# Mutating an antibody Fv against a DUF3883 domain-containing protein

A phenylalanine on a helix was the most distinctive residue of this site on the target, a DUF3883 domain-containing protein. The starting antibody Fv met that helix mainly with its light chain (LC), while its heavy chain (HC) reached the neighboring loops and strands. Nothing here was measured: all structures and effects were predicted.

Target sequence: MIESKAIEFVAKYYQNLGYSVIDRQKDNVGYDLLVENSIEKLHIEVKGTSGPDRRFFLSRNERRKSEEIPEWRLALVSSALSKPRMKIYTASEMERAFSFDAKCWECTENNQDTSL

Starting Fv: VH: EVQLQESGPSLVKPSQTLSLTCSVTGDSITRGLWSWIRKFPGNKLEYMGYITGLGNTYYHPSLKSRISITRDTSKNQYYLQLNSVTTEDTATYYCARKVMDYWGQGTSVTVSS VL: DIVLTQSPATLSVTPGDSVSLSCRASQSVFDFLHWYQQKSHESPRLLIKYADQLESGIPSRFSGSGSGTDFTLSINSVETEDFGMYFCQQTWDNPYTFGGGTKLEIK

A model of the two together, with the target as the first chain:
Amino acid sequence: MIESKAIEFVAKYYQNLGYSVIDRQKDNVGYDLLVENSIEKLHIEVKGTSGPDRRFFLSRNERRKSEEIPEWRLALVSSALSKPRMKIYTASEMERAFSFDAKCWECTENNQDTSL
Amino acid sequence: EVQLQESGPSLVKPSQTLSLTCSVTGDSITRGLWSWIRKFPGNKLEYMGYITGLGNTYYHPSLKSRISITRDTSKNQYYLQLNSVTTEDTATYYCARKVMDYWGQGTSVTVSS
Amino acid sequence: DIVLTQSPATLSVTPGDSVSLSCRASQSVFDFLHWYQQKSHESPRLLIKYADQLESGIPSRFSGSGSGTDFTLSINSVETEDFGMYFCQQTWDNPYTFGGGTKLEIK
Repeated sequence: MIESKAIEFVAKYYQNLGYSVIDRQKDNVGYDLLVENSIEKLHIEVKGTSGPDRRFFLSRNERRKSEEIPEWRLALVSSALSKPRMKIYTASEMERAFSFDAKCWECTENNQDTSL
Repeated sequence: EVQLQESGPSLVKPSQTLSLTCSVTGDSITRGLWSWIRKFPGNKLEYMGYITGLGNTYYHPSLKSRISITRDTSKNQYYLQLNSVTTEDTATYYCARKVMDYWGQGTSVTVSS
Repeated sequence: DIVLTQSPATLSVTPGDSVSLSCRASQSVFDFLHWYQQKSHESPRLLIKYADQLESGIPSRFSGSGSGTDFTLSINSVETEDFGMYFCQQTWDNPYTFGGGTKLEIK
């Protein structure tokens, strides 16, 4: 509910600016919206919150895509169900604007004994 | 520094086609959203439709059978055609850039026999 | 279609008064609500975009508030140049629509 409302809000924002907007959530492409005008084609990852706090979870895959794709953008929609406020970040703006705190661990066995 | 200017006839006969031009300077019509709005006698505003920088159009449903919005990017102009006009189409017509931050001066069009 | 109802239809004030103009939407438009001023024989002029963002070059005595269905344009200490028509517009859903307007006139 929060995520779908946030995505709708971001889509309307870009539509108001004359972008073509394509919902990619169902296409398993690793971002939520494709937005395009004559000079740019952006991959928008949308994060929504119920409150005014700009705090969200970013998966490893999402962070990897932000590092690999120059056209990647974060759209953060705070208070998504009441008085939505949106802010758009490039990957470098996101890295500067937020403190990243690890919330999980990928555990890999050290033994690479493939001689067996 | 962005300027929009409407041009076209001030008098059109019923059943004819109203054709207007919006000339844009200071910005490229290949970006953004480019609108047509009209103001009826009595201060009633109607959003007629738009063309985007990629050439996609939207038309008000009540006008969809009669309206066409097109463009010429080499001249940086976009156009309104409204077919089969009646006296109810008498209005001041405006062109405007998205979220209507820049408007043309408006052109008064009278439909009468 | 989303209907925007502006009230009052006419507001008579003396320069120096502070006023509030109302715009109510028939369904939520979130913050996709914009305010325009139109003086006699002029084109509309954008004052406030997205409910509360003051457009560049507009005096700070103008402000906007609200979200969802209830919106207000406020003018702190009206000046003689402020008299004219005021329109709200929604751009949440097509067709985009305007309110019927509020006339601000000298008392």

Residues are numbered sequentially along each chain, without an antibody numbering scheme. Binder residues carry HC or LC, and all others belong to the target. Each candidate was built on the incumbent, the best design up to that point, and compared with it.

## LC F30V

Binding of the target after LC F30V was predicted to improve. In CDR-L1, valine kept the phenylalanine's nonpolar contacts with F9 and P84. LC D31 lost touch with F9, but LC G66 and LC S67 gained hydrogen bonds to K83 and S82, respectively. The smaller side chain may have let the framework settle closer to that target loop. This candidate became the incumbent.

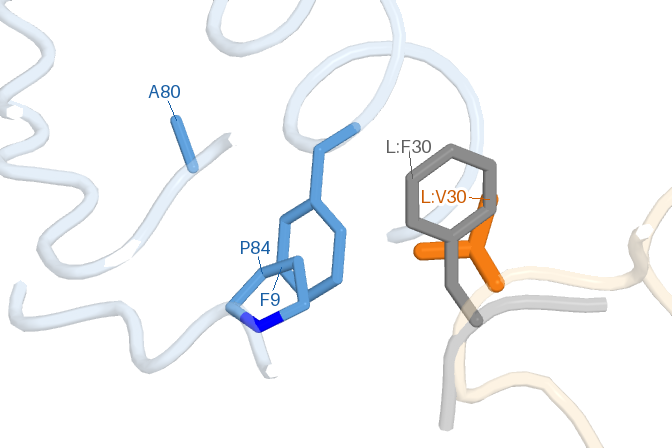
LC F30V beside target F9, A80 and P84, with the old side chain gray, the new one orange and target residues blue. In every panel, a dashed line is a polar contact in that particular model; the description keeps to bonds found in a majority of the models.

## HC G32I and HC L54F

According to the structural model, HC G32I with HC L54F greatly decreased binding. HC G32 had only grazed L17 and G18, while HC L54 in CDR-H2 had rested against E36, N37 and S38. Both mutations added bulk, but the candidate could not be placed reliably, so crowding was only a possible explanation. The pair was discarded.

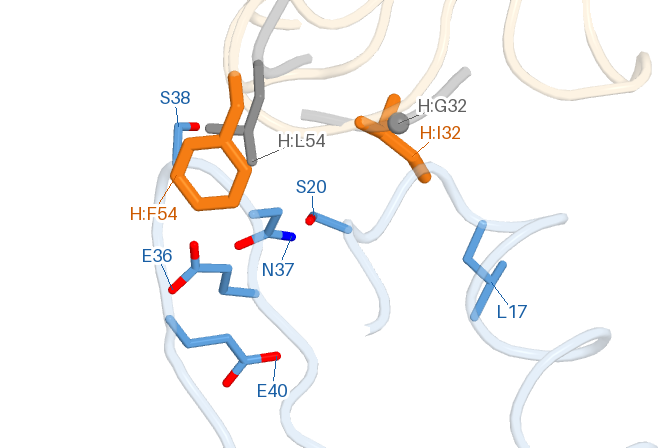
HC G32I and HC L54F with target L17, S20, E36, N37, S38 and E40.

## HC R31T and HC K98N

When HC R31T and HC K98N were applied, contact with the target was expected to strengthen. The new residues kept the old partners, I39 for CDR-H1 and L17 for CDR-H3, and LC Y96 gained a hydrogen bond to N16. Shorter, neutral side chains plausibly suited these hydrophobic neighbors better than long, charged ones, though neither mutation could be credited alone. Both were carried forward.

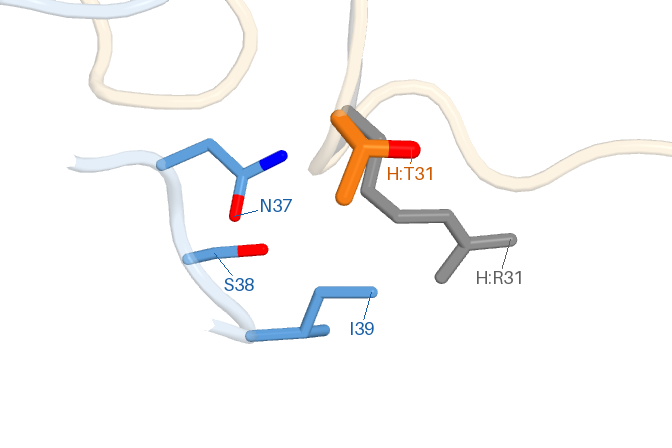
HC R31T near target N37, S38 and I39.

## LC Y50S and LC T91R

Predicted binding after LC Y50S and LC T91R deteriorated sharply. LC Y50 had lain against Y13, and LC T91 had hydrogen-bonded to N16 through both backbone and side chain. No dependable structure emerged. Removing an aromatic ring or forcing arginine into a compact polar site could each have been responsible, and the incumbent stayed.

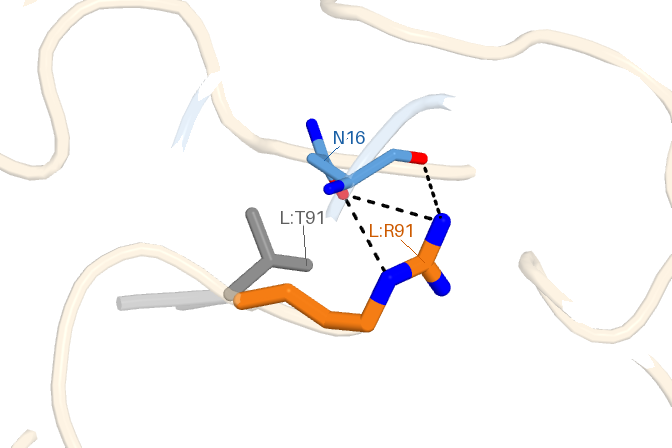
LC T91R beside target N16.

## HC L54Q and HC V99E

In the model, HC L54Q with HC V99E decreased binding by a wide margin. Glutamine gained a hydrogen bond to S20 and still touched N37, but gave up S38. Glutamate barely reached N16, against which valine had fitted. Farther away, LC W92 lost F9 and LC D93 lost its salt bridge to K12, suggesting that the whole Fv had shifted. Neither mutation was kept.

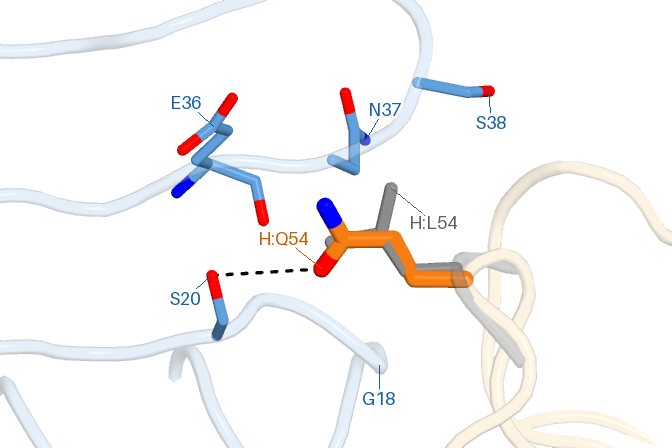
HC L54Q among target G18, S20, E36, N37 and S38.

## HC L54Y and HC N98Y

With HC L54Y and HC N98Y applied, the interaction was expected to weaken greatly. The original residues had touched N37 and S38, and L17, respectively. Two large rings may have been more than this surface could accommodate, but the binding geometry was too uncertain to show it. The incumbent remained.

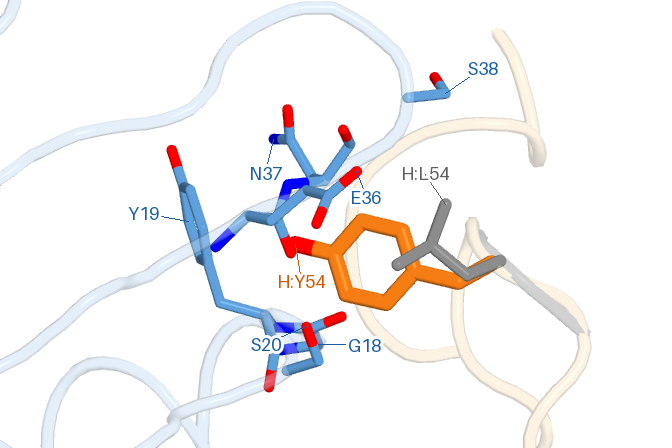
HC L54Y, laid onto the earlier design's pose, with target G18, Y19, S20, E36, N37 and S38.

## HC T31R and LC V30Y

Modelled binding after HC T31R and LC V30Y deteriorated. Arginine still touched I39, and tyrosine still touched F9 and P84. LC D31 regained F9, but HC N98 lost L17 and LC G66 lost its hydrogen bond to K83. The LC changes partly undid those seen with valine, consistent with a ring holding the framework away, although arginine may also have contributed. The candidate was dropped.

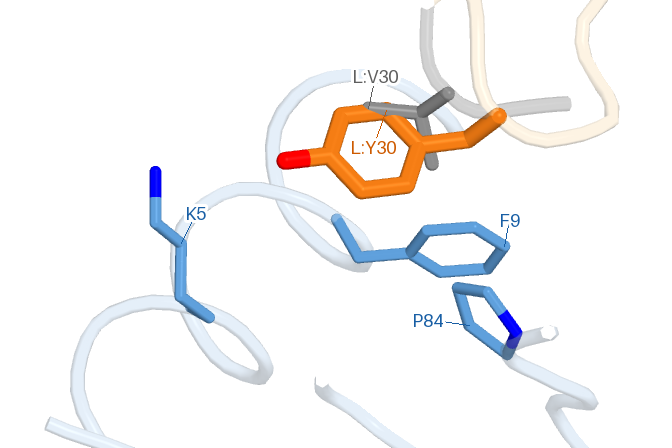
LC V30Y beside target K5, F9 and P84.

## HC L54F

According to the structural model, HC L54F on its own decreased binding. Phenylalanine kept leucine's contacts with N37 and S38 and extended to S20 and E36, so the contacts alone did not explain the decline. A rigid, flat ring may have fitted this surface less comfortably than a branched chain. Leucine was retained.

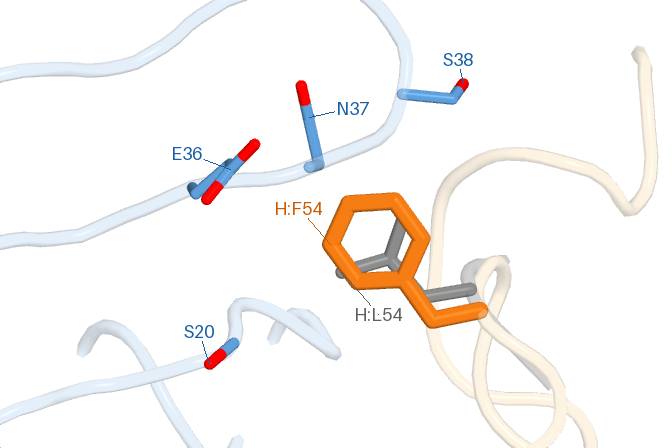
HC L54F against target S20, E36, N37 and S38.

## HC N56S and LC D31I

When HC N56S and LC D31I were introduced, contact was predicted to strengthen. HC position 56 had no stable target partner before or after. At LC position 31, isoleucine traded aspartate's salt bridge with K83 for packing against F9 and K83, while the hydrogen bonds from LC G66 and LC S67 disappeared. Exposed salt bridges often contribute little, so covering F9 may have been worth more, though the mutations were not separated. Both entered the incumbent.

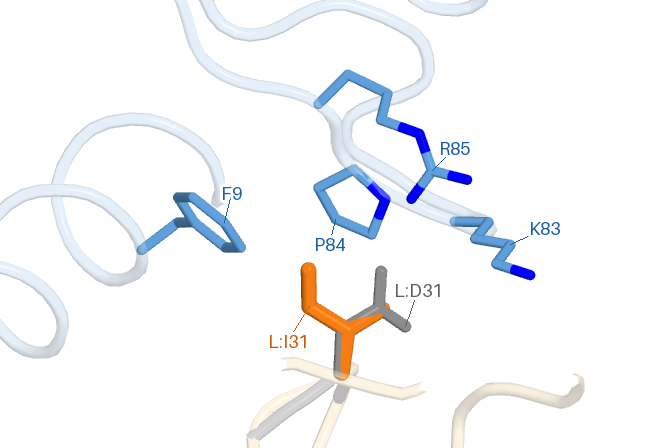
LC D31I among target F9, K83, P84 and R85.

## HC T31I and HC G53L

Computed binding after HC T31I and HC G53L deteriorated severely. Isoleucine preserved the I39 contact. Leucine, replacing a glycine that had skimmed G18, pressed against S38, while HC L54 lost S38 and HC N98 lost L17. The added side chain seemed to displace its neighbor, or it may have strained a turn that needed glycine's flexibility. The pair was rejected.

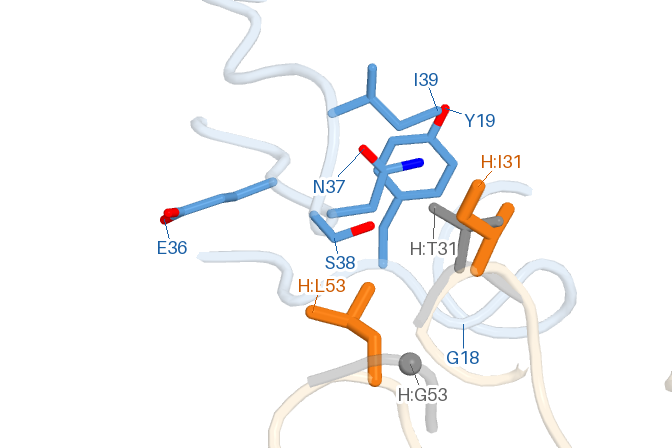
HC T31I and HC G53L with target G18, Y19, E36, N37, S38 and I39.

## HC L54T and LC W92H

The model indicated that HC L54T with LC W92H greatly decreased binding. Threonine kept only N37 of leucine's partners. In CDR-L3, histidine preserved the packing and backbone hydrogen bond with K12 but lacked tryptophan's reach to E8 and F9. LC V30 also lost F9, and LC Y96 its bond to N16. Shrinking both side chains probably left too much surface uncovered, and the incumbent stood.

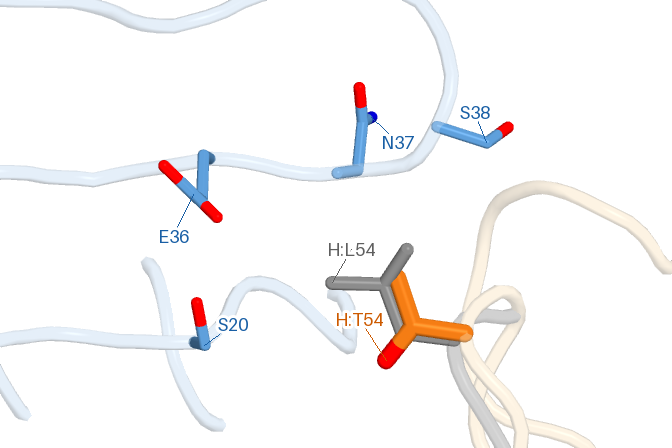
HC L54T near target S20, E36, N37 and S38.

## HC T31I and LC I31T

With HC T31I and LC I31T in place, contact was expected to persist largely unchanged. The HC isoleucine touched I39 as threonine had. The LC threonine kept K83 but lost F9, while LC S67 regained its hydrogen bond to the S82 backbone, perhaps in compensation. This tolerance of HC T31I pointed to HC G53L as the likelier problem in their earlier pairing. The incumbent was kept.

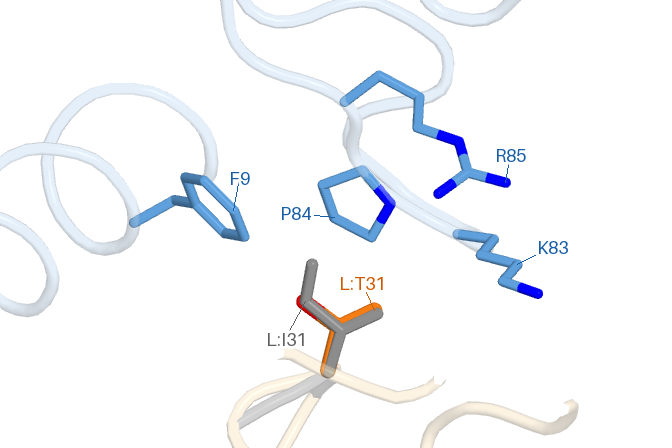
LC I31T among target F9, K83, P84 and R85.

## HC T31S and HC N98Y

Binding after HC T31S and HC N98Y was predicted to deteriorate. Serine, lacking threonine's methyl group, only brushed I39. Tyrosine kept L17 and added packing and a hydrogen bond with N16, but HC V99 lost its own N16 contact. The ring may therefore have replaced an interaction more than it added one. Neither mutation advanced.

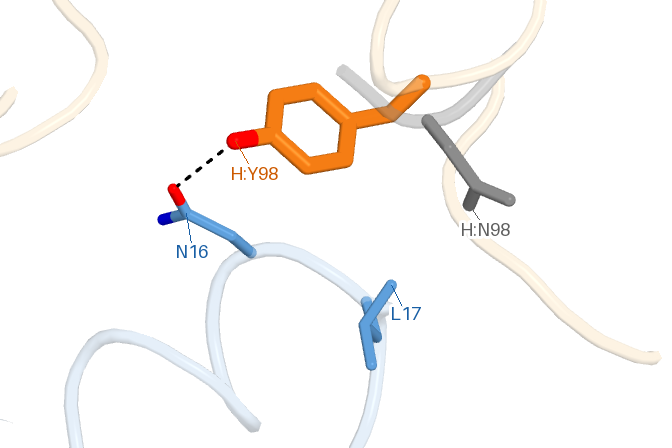
HC N98Y beside target N16 and L17.

## HC L54E

According to the structural model, HC L54E decreased binding drastically. Leucine had covered E36, N37 and S38, whereas the glutamate variant had no trustworthy placement. A carboxylate here would be costly to strip of water and could repel E36, a plausible but unconfirmed explanation. Leucine stayed.

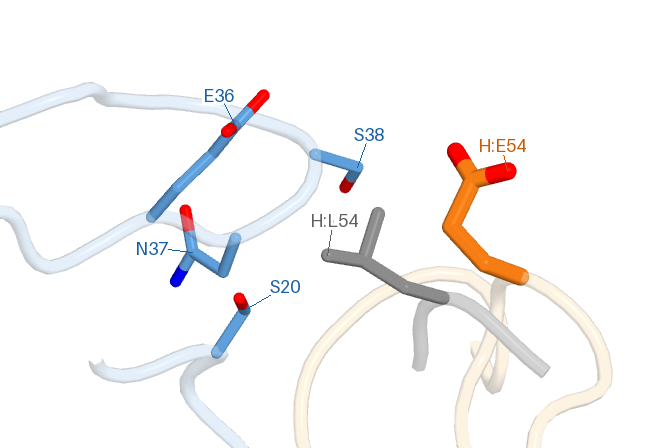
HC L54E, laid onto the earlier design's pose, with target S20, E36, N37 and S38.

## HC T31R and LC V30F

When HC T31R and LC V30F restored two starting residues, contact was expected to weaken greatly. Arginine still met I39, but phenylalanine lost F9 and only grazed K5, A80 and P84. LC I31 gained P84 and LC S67 bonded to the S82 backbone. With isoleucine now next door, the ring may have lacked room beside F9, although arginine's share was unknown. The reversions were discarded.

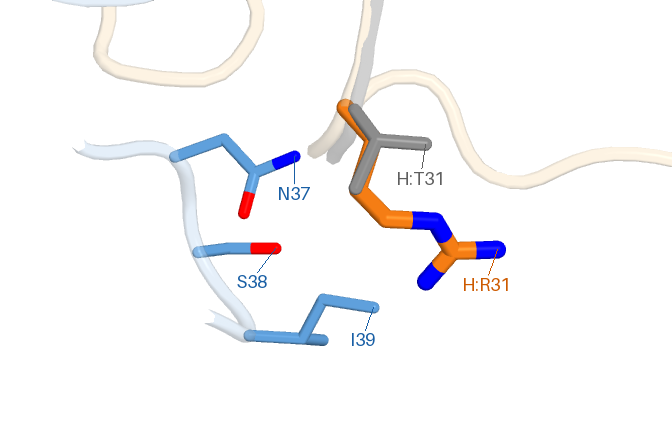
HC T31R near target N37, S38 and I39.

## HC N98L and LC D93T

Predicted binding after HC N98L and LC D93T remained comparable. Leucine touched N16 where asparagine had touched L17, and HC V99 lost N16. Threonine gave up the salt bridge and scarcely reached K12. That bridge may have mattered little, unless leucine offset its loss. The incumbent was unchanged.

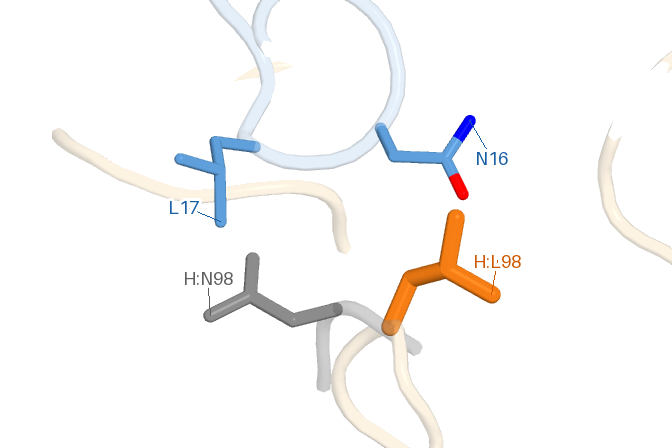
HC N98L beside target N16 and L17.

## HC L33F

In the model, HC L33F decreased binding substantially. The CDR-H1 phenylalanine kept G18 and reached N16, but HC T52 lost G18, HC N98 lost L17 and LC Y96 lost its hydrogen bond to N16. Glycine lets a partner approach closely, and the larger ring probably wedged these surfaces apart. The mutation was not adopted.

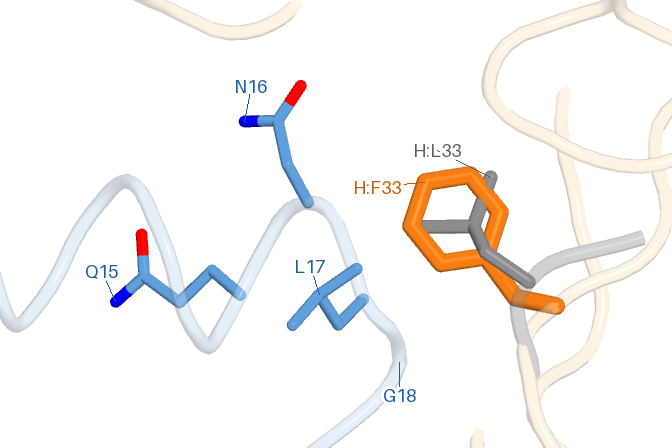
HC L33F against target Q15, N16, L17 and G18.

## HC T52S

When HC T52S was applied, contact was expected to stay about the same. Serine lay against G18 as threonine had, suggesting that the methyl group contributed little. The incumbent kept its place.

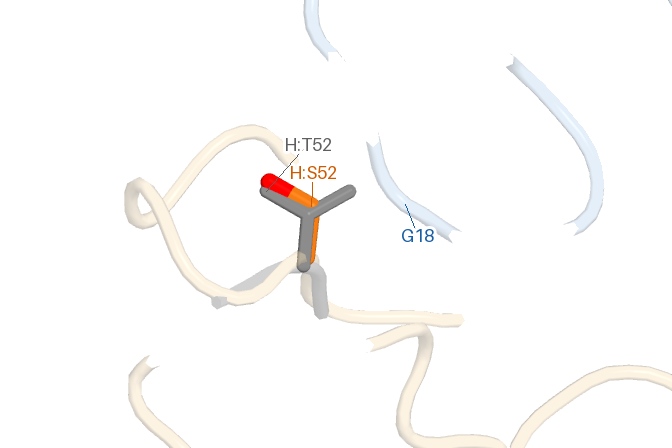
HC T52S beside target G18.

## The resulting design

The best design carried HC R31T, HC N56S, HC K98N, LC F30V and LC D31I. Its predicted binding was far better than that of the starting Fv, and its interface was modelled with confidence.

Final Fv: VH: EVQLQESGPSLVKPSQTLSLTCSVTGDSITTGLWSWIRKFPGNKLEYMGYITGLGSTYYHPSLKSRISITRDTSKNQYYLQLNSVTTEDTATYYCARNVMDYWGQGTSVTVSS VL: DIVLTQSPATLSVTPGDSVSLSCRASQSVVIFLHWYQQKSHESPRLLIKYADQLESGIPSRFSGSGSGTDFTLSINSVETEDFGMYFCQQTWDNPYTFGGGTKLEIK

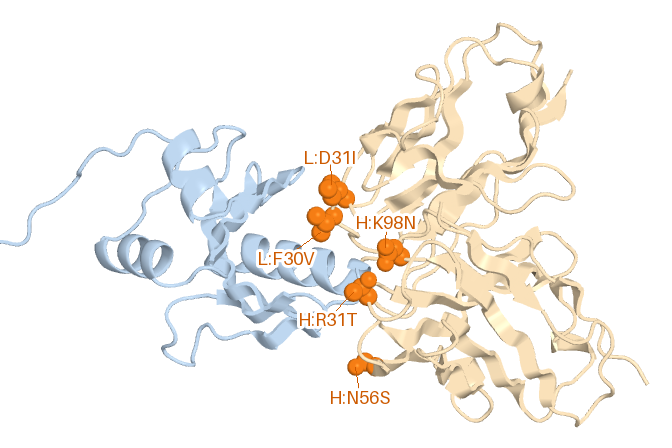
The whole final complex, with the target pale blue, the binder pale orange and side chains that differ from the start as orange spheres.

## What the target wanted from a binder

Around F9, the predictions favored compact branched side chains at LC positions 30 and 31, with aromatic cover of the helix from LC F32, LC Y50 and LC W92. N16 took hydrogen bonds from LC T91 and LC Y96 and packed against HC V99. LC D52 paired with K83 and R85, although it was never varied, while the salt bridge from LC D93 to K12 appeared less essential.

On the HC side, they favored leucine at position 33 over G18, a small residue at 52, glycine at 53 and leucine at 54 against E36, N37 and S38. Threonine or isoleucine at HC position 31 suited I39, and asparagine or leucine was acceptable at HC position 98, though these preferences came from paired mutations.

The predictions argued against rings at LC position 30 and HC positions 33, 54 and 98, and against a negative charge beside E36. The clearest single-mutation evidence concerned LC position 30 and HC positions 33 and 54, where a well-fitted aliphatic side chain fared better than phenylalanine, even when the ring touched more of the target.